The site on this toxin from Nitrobacteraceae posed a problem of mixed chemistry. Acidic side chains and several arginines lay among aliphatic and aromatic groups, spread over helices, strands and loops, so a binder had to cover nonpolar surface while leaving charged and polar groups with a partner or with access to water. Variants of an antibody Fv were compared against this site. All structures and effects on binding described here were computed, and none was measured.

Target sequence: MQSSRLLRPQAREDALEIWQYIAADNETAASALLHRFDRAVQTLATNPFAGRERAELGPGIRSFPVGNYILFYVPAANAVEVVRILHAARDITTEDLG

Starting Fv: VH: QITLKESGPTLVKPTQTLTLTCTFSGFSLSSSYAELSWIRQPPGKALEWLASIDGKDKKFYNPSLKSRLTVTKDTSKNQVVLTMTNMDPVDTATYYCAREGVDGYDYWGQGTLVTVSS VL: DIQMTQSPSSLSTSVGDRVTITCRASQDIFSSLAWYQQKPGKAPKLLIYDASSLESGVASRFSGSGSGTDFTFTISSLQPEDVATYFCQQNYESPLTFGQGTKLEIK

The predicted pose of the binder on its target:
């Protein structure tokens, strides 16, 4: 991912785990999903407030969907910091982002 | 080849506990990104998500039903089990297990109709 | 909770006709919307994901569009085998929620 510098260590581990899970059955689909994540992070870097505000999860937390996954991030000046990448069905709490 | 199949009783009485089993094959439930869900559909009505469990045993419940639901898994048997307490006639529905893929629910079991009646 | 509202609730039309079904979300879900077909006595089948992407193996006469809160599902030329109920579903946030469905029949 070209935008991996915008991911916290936990978010990079999330992306790797997602890739490994999908790639066990279909490596092409797994790589395509990483490209979707990369494009989404680059879009958010130029428009940091595009995601939905998630103030219940912590100050500045926003969410942006990619497929069945959700990018959780905090905006910064012309940048973002991706905190976690989690599955959409989750009842997300502050502990899930820590 | 991915398959899912629901099994359990088709008739329960009010106040009884329903236990349903989903037996799956063709994929691994071993990652925090591998999820199976229970979804029900009352006759002629909308689908309702009930619960999900991931490969790391984290469980997620519909808040409106959370106090009545338990989901567990047995990885050695490729099974996920739903328990729903205090059944009522309004809980009559077809119960499905489904796999959440990259996008949407891409594989479903055939469903099992559970009737709650005296 | 995000409420999904479909329109119409039922539709009767002729083979070869264009069919349009709409789905409205109670809040912005971006493109996190799927469309399912459910034939009588069968489980739902995923047709469209990410609002407009066609699932593998699904006929090209099916399509989806929209973003934000307003979404459209289209069958370009209705076939007899398309008699079914069609549901939208948001996968943006928990609890995952479904539209009430649109029952499609042939005159």

Residues were numbered sequentially along each chain, without an antibody numbering scheme. In the starting model, CDR-H1 lay against the target helix bearing Glu17 and Tyr21, CDR-H2 met target Arg90, and CDR-H3 gathered around target Asn68. The light-chain loops reached target Arg52, Pro65 and Ala89. Each mutant was made from the running best, initially the starting Fv, and compared with it.

The mutant combining heavy-chain p.Phe60Gln/light-chain p.Glu93Gln was expected to be a far weaker binder and was set aside. Heavy-chain Phe60 had rested against target Arg90, and light-chain Glu93 had formed a salt bridge with target Arg52. Glutamine offers an arginine neither an aromatic face nor a negative charge, but the mutant could not be placed reliably on the target, and neither substitution could be blamed alone.

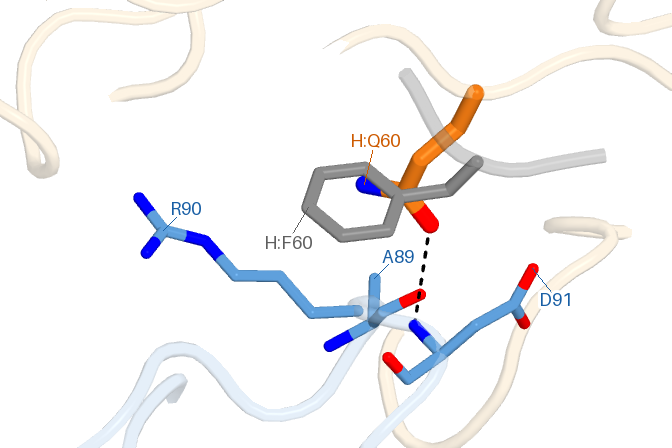
Heavy-chain p.Phe60Gln, with the old side chain in gray, the new one in orange, and target Ala89, Arg90 and Asp91 in blue. Here and below, any dashes link polar atoms that lie close in one sampled model; the text goes by what most predictions agree on, which may be fewer bonds.

Heavy-chain p.Ser28Phe, in CDR-H1, was predicted to give a weaker binder and was not kept. The serine had only grazed target Tyr21. No dependable model of the mutant complex emerged, so the contacts left the loss unexplained.

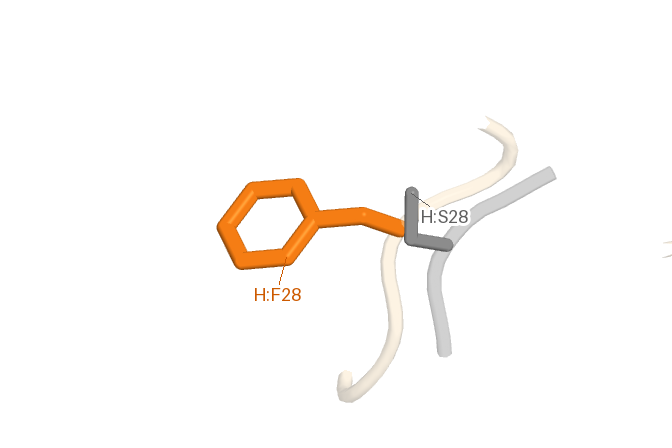
Heavy-chain p.Ser28Phe, with no target residue near enough to be drawn.

With heavy-chain p.Ser32Arg, the Fv was expected to be a stronger binder, and it became the running best. The CDR-H1 serine had hydrogen-bonded to target Glu17 and, through its backbone, to target Arg90. Arginine instead formed a salt bridge with Glu17, although it came close to the like charge of target Arg84. Elsewhere, heavy-chain Glu35 gained a hydrogen bond to target His87, and light-chain Phe30 met target Arg52. The ion pair, these adjustments or both may have helped in this background.

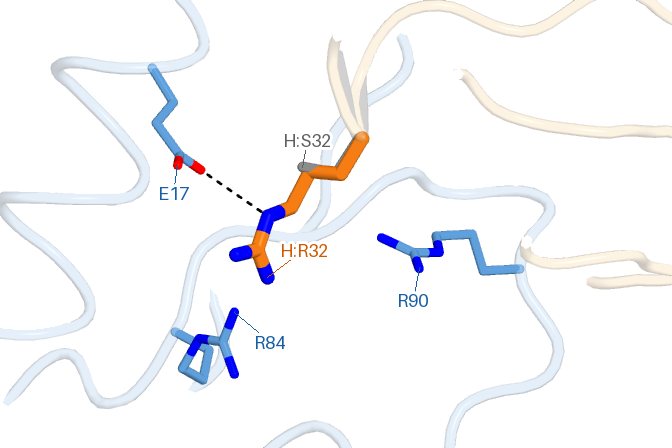
Heavy-chain p.Ser32Arg beside target Glu17, Arg84 and Arg90.

Light-chain p.Leu96Trp left predicted binding about the same, and leucine stayed. This CDR-L3 residue had touched target Ala89, and the indole extended the contact to Ala88. Two alanines present little surface, which may explain why a larger side chain added no clear benefit.

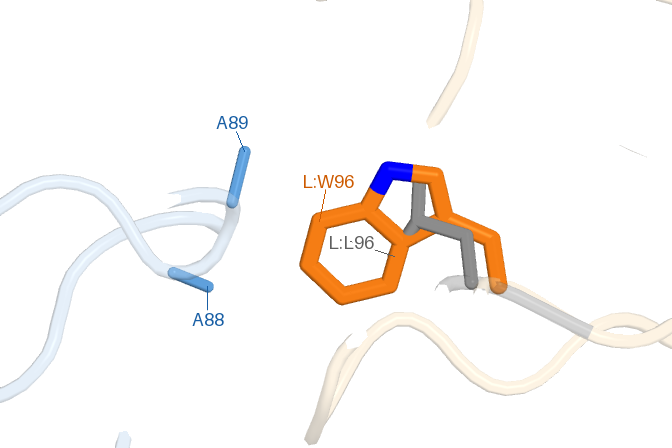
Light-chain p.Leu96Trp with target Ala88 and Ala89.

A stronger binder was expected from heavy-chain p.Glu35Ile, which was carried forward. The CDR-H1 glutamate had both lain against target His87 and hydrogen-bonded to it. Isoleucine kept only the packing, and heavy-chain Val102 lost a backbone hydrogen bond to target Asn68. Removing water from a carboxylate is costly, so a nonpolar neighbour may have suited the histidine better despite the lost bonds.

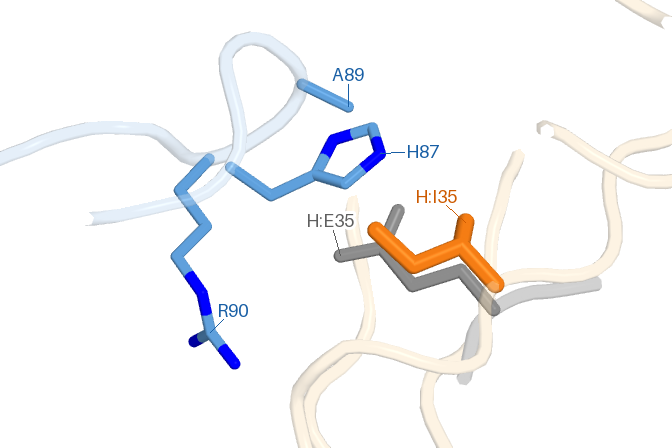
Heavy-chain p.Glu35Ile near target His87, Ala89 and Arg90.

The light-chain p.Ser32Gly mutant was expected to be a weaker binder and was dropped. Serine in CDR-L1 had brushed target Pro65 and Gly67, whereas glycine brushed only Pro65. New contacts appeared elsewhere, including one between light-chain Tyr49 and target Arg36, so the interface offered no clear explanation. Greater loop flexibility was one possibility.

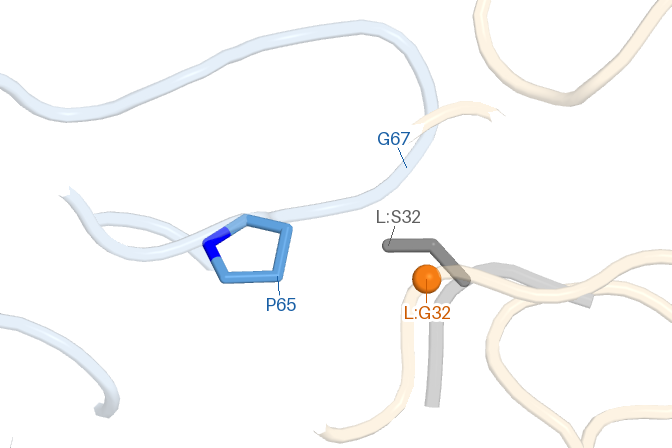
Light-chain p.Ser32Gly with target Pro65 and Gly67.

Heavy-chain p.Phe60Val/p.Asp103Pro was predicted to make a weaker binder, leaving the running best unchanged. Valine still contacted target Arg90, but proline in CDR-H3 gave up the salt bridge to target Arg36 and scarcely reached target Asn68. Neighbouring heavy-chain Val102 lost its contact with target Leu33 and its bond to the backbone of Asn68. Proline may have distorted the loop, although its effect was not separated from that of the valine.

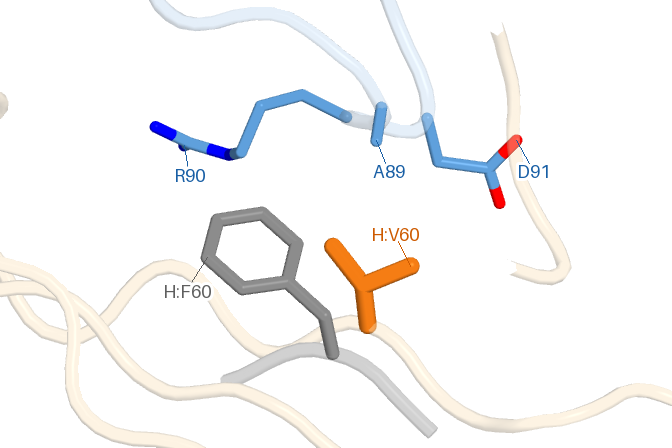
Heavy-chain p.Phe60Val beside target Ala89, Arg90 and Asp91.

Light-chain p.Asn91Tyr was expected to yield a stronger binder and entered the running best. The CDR-L3 asparagine had hydrogen-bonded to target Asn68, while tyrosine lay across both Gly67 and Asn68. A glycine leaves the backbone accessible to a flat ring, and covering it plausibly outweighed the lost bond. Heavy-chain Ile2 also reached target Asp25, while light-chain Phe30 drew away from target Gly51 and Arg52.

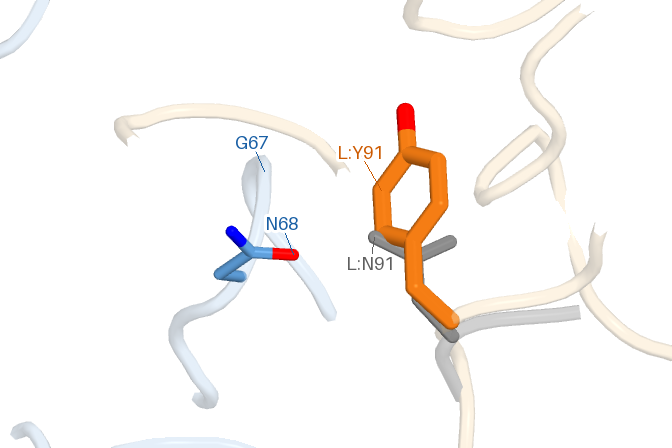
Light-chain p.Asn91Tyr with target Gly67 and Asn68.

For heavy-chain p.Tyr33Trp/p.Gly104Tyr, the expectation was a weaker binder, and neither substitution was retained. Heavy-chain Tyr33 had hydrogen-bonded to target Asp14 and the backbone of target Ile85. Tryptophan exchanged these for a bond to target Glu17 and wider packing. At heavy-chain position 104, tyrosine leaned on target Asn68 but lacked the backbone hydrogen bond made by glycine. The added bulk apparently did not compensate for the lost bonds, though either substitution could have been responsible.

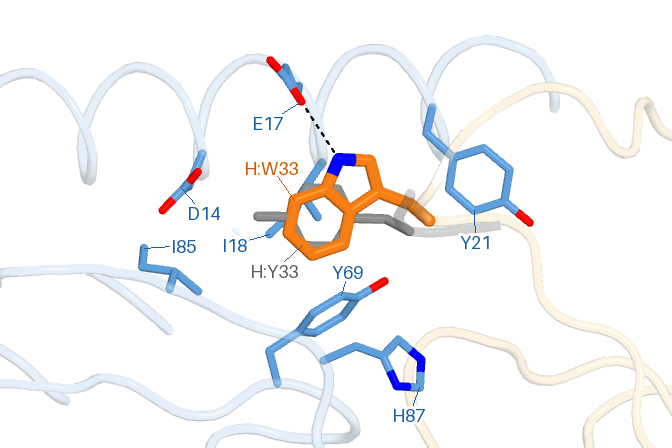
Heavy-chain p.Tyr33Trp among target Asp14, Glu17, Ile18, Tyr21, Tyr69, Ile85 and His87.

The pairing heavy-chain p.Glu100Pro/light-chain p.Glu93Trp was expected to be a stronger binder, and both substitutions were carried forward. Proline in CDR-H3 stayed against target His87 without the glutamate's hydrogen bond. Light-chain Glu93 by then made only glancing contact with target Ala88, whereas tryptophan settled against target Arg54, Ile70 and Phe72. Heavy-chain Val102 also regained its backbone bond to target Asn68. Covering a largely nonpolar patch, stiffening CDR-H3 and shedding two carboxylates could each have contributed, but their shares were not resolved.

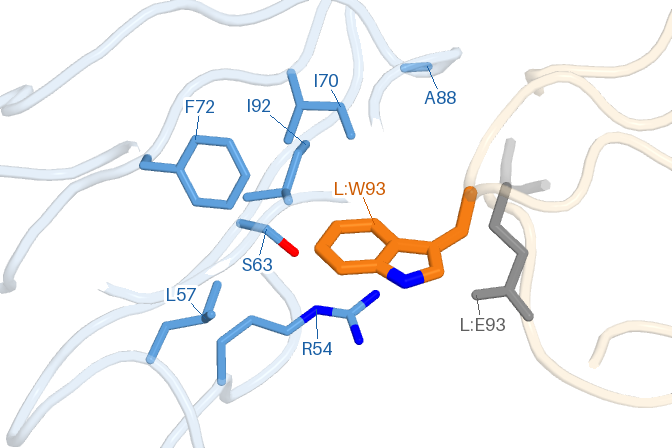
Light-chain p.Glu93Trp among target residues including Arg54, Ile70, Phe72 and Ala88.

Light-chain p.Ser94Tyr was expected to be neither a stronger nor a weaker binder and was not adopted. Both residues made a main-chain hydrogen bond with the backbone of target Ala88. The ring added contacts along target Ala89, Arg90 and Asp91, but light-chain Tyr92 lost its hydrogen bond to target Ser63, so gain and loss may have cancelled.

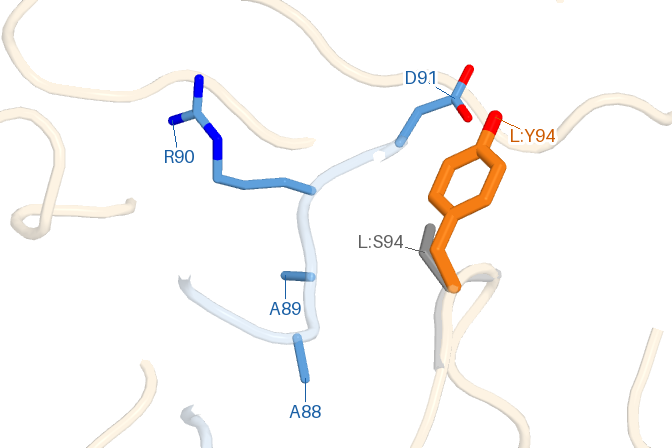
Light-chain p.Ser94Tyr alongside target Ala88, Ala89, Arg90 and Asp91.

An equivalent binder was predicted for light-chain p.Phe30Trp, so phenylalanine remained. Either ring covered target Gly51, Arg52, Phe64 and Pro65, while heavy-chain Asp103 lost contact with target Gly67 in the mutant. The smaller ring seemed sufficient for this patch.

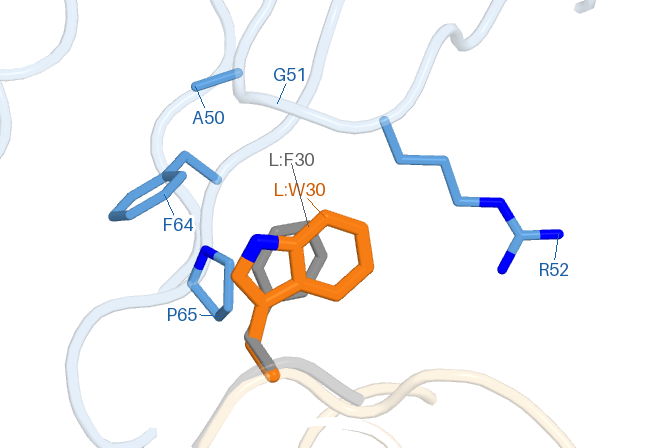
Light-chain p.Phe30Trp with target Ala50, Gly51, Arg52, Phe64 and Pro65.

The reversion heavy-chain p.Arg32Ser was expected to bind about as well as the running best, which kept its arginine. Serine only skimmed target Glu17 and Arg90, removing both the salt bridge to Glu17 and the like-charge approach to target Arg84. Attraction and repulsion may have been nearly balanced here, suggesting that the earlier advantage of arginine depended on the surrounding sequence.

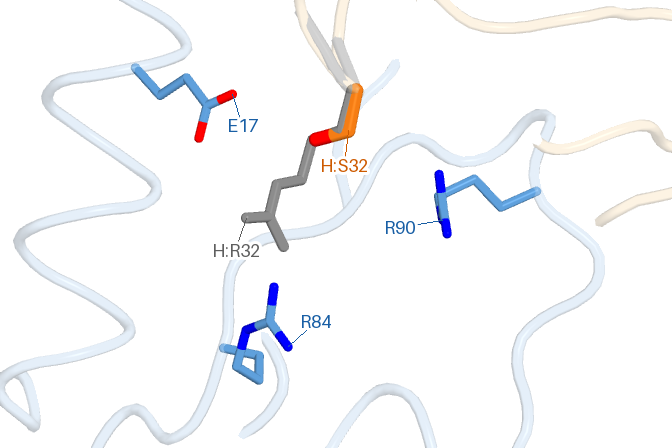
Heavy-chain p.Arg32Ser beside target Glu17, Arg84 and Arg90.

Heavy-chain p.Tyr33Arg/light-chain p.Leu96Lys was expected to be a weaker binder and was discarded. Arginine formed salt bridges with target Asp14 and Glu17 and kept the bond to the Ile85 backbone, but it lost target Tyr69 and Leu86 and approached target Arg84. Lysine gave up the leucine's contact with target Ala89, and light-chain Ser94 lost its backbone bond with target Ala88. The new ion pairs perhaps failed to repay the burial of two charges, although neither substitution was examined alone.

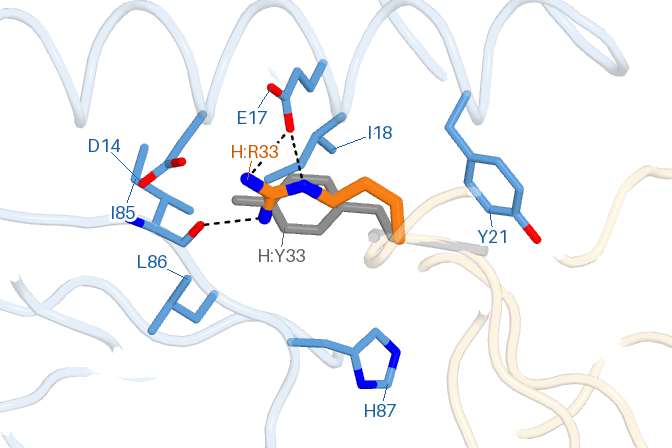
Heavy-chain p.Tyr33Arg among target Asp14, Glu17, Ile18, Tyr21, Ile85, Leu86 and His87.

Predicted binding was essentially unchanged by heavy-chain p.Tyr33Phe/light-chain p.Phe30Ile, and the running best stood. The new phenylalanine preserved the tyrosine's packing without its hydrogen bonds to target Asp14 and Ile85. Isoleucine held target Phe64 and Pro65 but released Gly51 and Arg52. Light-chain Tyr92 and Ser94 also lost hydrogen bonds, while heavy-chain Arg32 gained a salt bridge with target Asp14 that may have offset some of these losses.

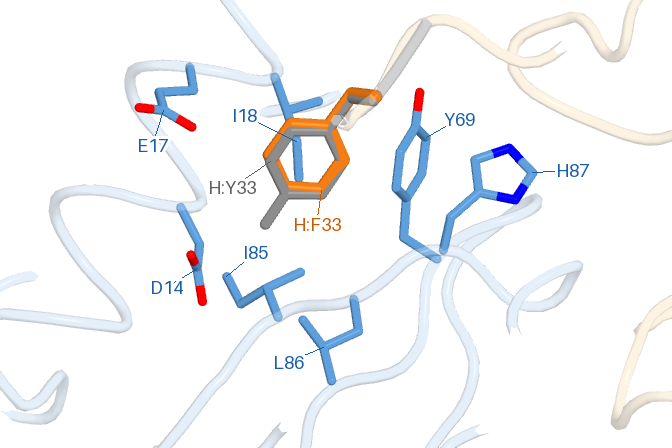
Heavy-chain p.Tyr33Phe with target Asp14, Glu17, Ile18, Tyr69, Ile85, Leu86 and His87.

Heavy-chain p.Tyr33Met was expected to give a comparable binder and was not taken further. Methionine lay against target Asp14, Glu17, Ile18 and Tyr21, lacking the tyrosine's hydrogen bonds and its contacts with target Tyr69 and Leu86. Heavy-chain Arg32 again paired with Asp14 and added a backbone bond to target Arg90. With that possible compensation, a flexible nonpolar side chain appeared able to stand in for the ring.

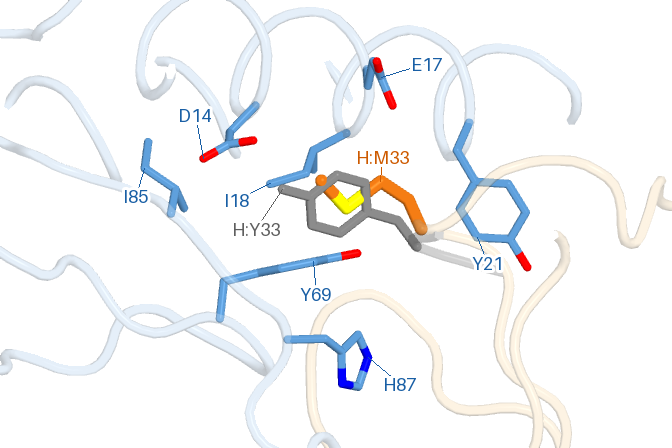
Heavy-chain p.Tyr33Met among target Asp14, Glu17, Ile18, Tyr21, Tyr69, Ile85 and His87.

With heavy-chain p.Gly104His, a weaker binder was expected, and glycine was kept. Histidine made only marginal contact with target Asn68, to which the glycine backbone had hydrogen-bonded. Heavy-chain Val102 also lost a backbone bond to Asn68 and its contact with target Ile22, and heavy-chain Asp103 left target Gly67. This single substitution suggested that a bulky side chain here disturbed CDR-H3, in keeping with the earlier double mutant that carried tyrosine at this position.

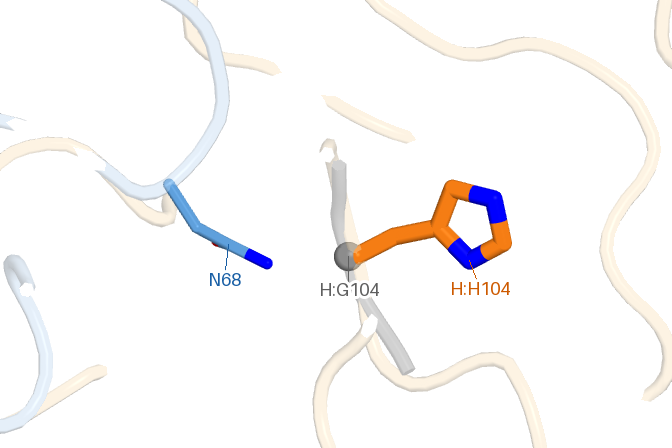
Heavy-chain p.Gly104His beside target Asn68.

The light-chain p.Tyr92Lys mutant was expected to be a weaker binder and was not retained. The CDR-L3 tyrosine had rested on target Pro65 and hydrogen-bonded to target Arg54 and Ser63, and lysine kept only the proline contact. Light-chain Trp93 shifted from target Phe72 toward Arg52, and light-chain Ser94 lost its backbone bond with target Ala88. A flexible cation probably suited this arginine-rich surface poorly.

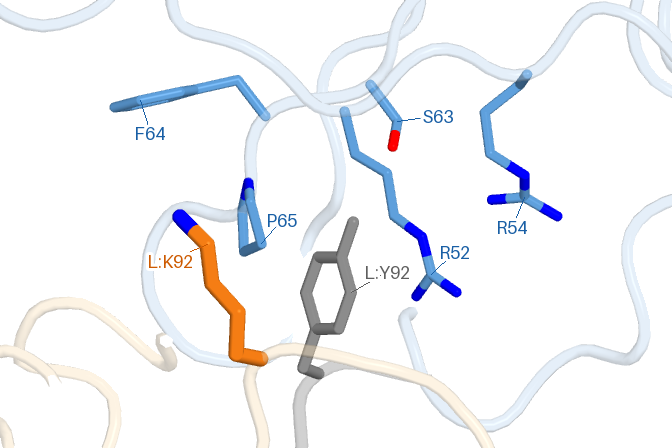
Light-chain p.Tyr92Lys with target Arg52, Arg54, Ser63, Phe64 and Pro65.

The best design overall carried heavy-chain p.Ser32Arg/p.Glu35Ile/p.Glu100Pro and light-chain p.Asn91Tyr/p.Glu93Trp. It was expected to be a far stronger binder than the starting Fv, and its interface was modelled with confidence.

Final Fv: VH: QITLKESGPTLVKPTQTLTLTCTFSGFSLSSRYAILSWIRQPPGKALEWLASIDGKDKKFYNPSLKSRLTVTKDTSKNQVVLTMTNMDPVDTATYYCARPGVDGYDYWGQGTLVTVSS VL: DIQMTQSPSSLSTSVGDRVTITCRASQDIFSSLAWYQQKPGKAPKLLIYDASSLESGVASRFSGSGSGTDFTFTISSLQPEDVATYFCQQYYWSPLTFGQGTKLEIK

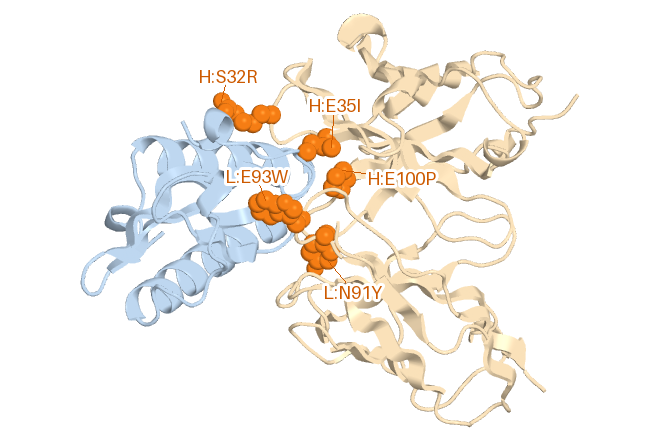
The whole final complex, with the target in pale blue, the binder in pale orange and the side chains that differ from the start as orange spheres.

Taken together, the predictions favored an aromatic CDR-L3, with light-chain Tyr91 over target Gly67 and Asn68, light-chain Tyr92 at target Arg54, Ser63 and Pro65, and light-chain Trp93 against target Ile70 and Phe72. Beside target His87 they favored nonpolar heavy-chain Ile35 and Pro100 over glutamates, with the caveat that Pro100 and Trp93 were assessed only together. They also favored keeping heavy-chain Gly101, Val102 and Gly104, whose backbones bonded to target Asn68. Charged partners persisted around this centre, with heavy-chain Asp103 and light-chain Asp50 at target Arg36, heavy-chain Arg99 at target Asp25, and heavy-chain Asp54, accompanied by the ring of heavy-chain Phe60, at target Arg90.

Heavy-chain position 33 and light-chain position 30 accepted several sizeable hydrophobic side chains, and arginine at heavy-chain position 32 was dispensable in the final background. Large rings at light-chain positions 94 and 96 added contact without improving predicted binding. The predictions argued against bulk at heavy-chain position 104, phenylalanine at heavy-chain position 28, glycine at light-chain position 32 and lysine at light-chain position 92. Less certainly, because the evidence came from paired substitutions, they also disfavored replacing heavy-chain Phe60 or Asp103 and placing positive charges at heavy-chain position 33 and light-chain position 96.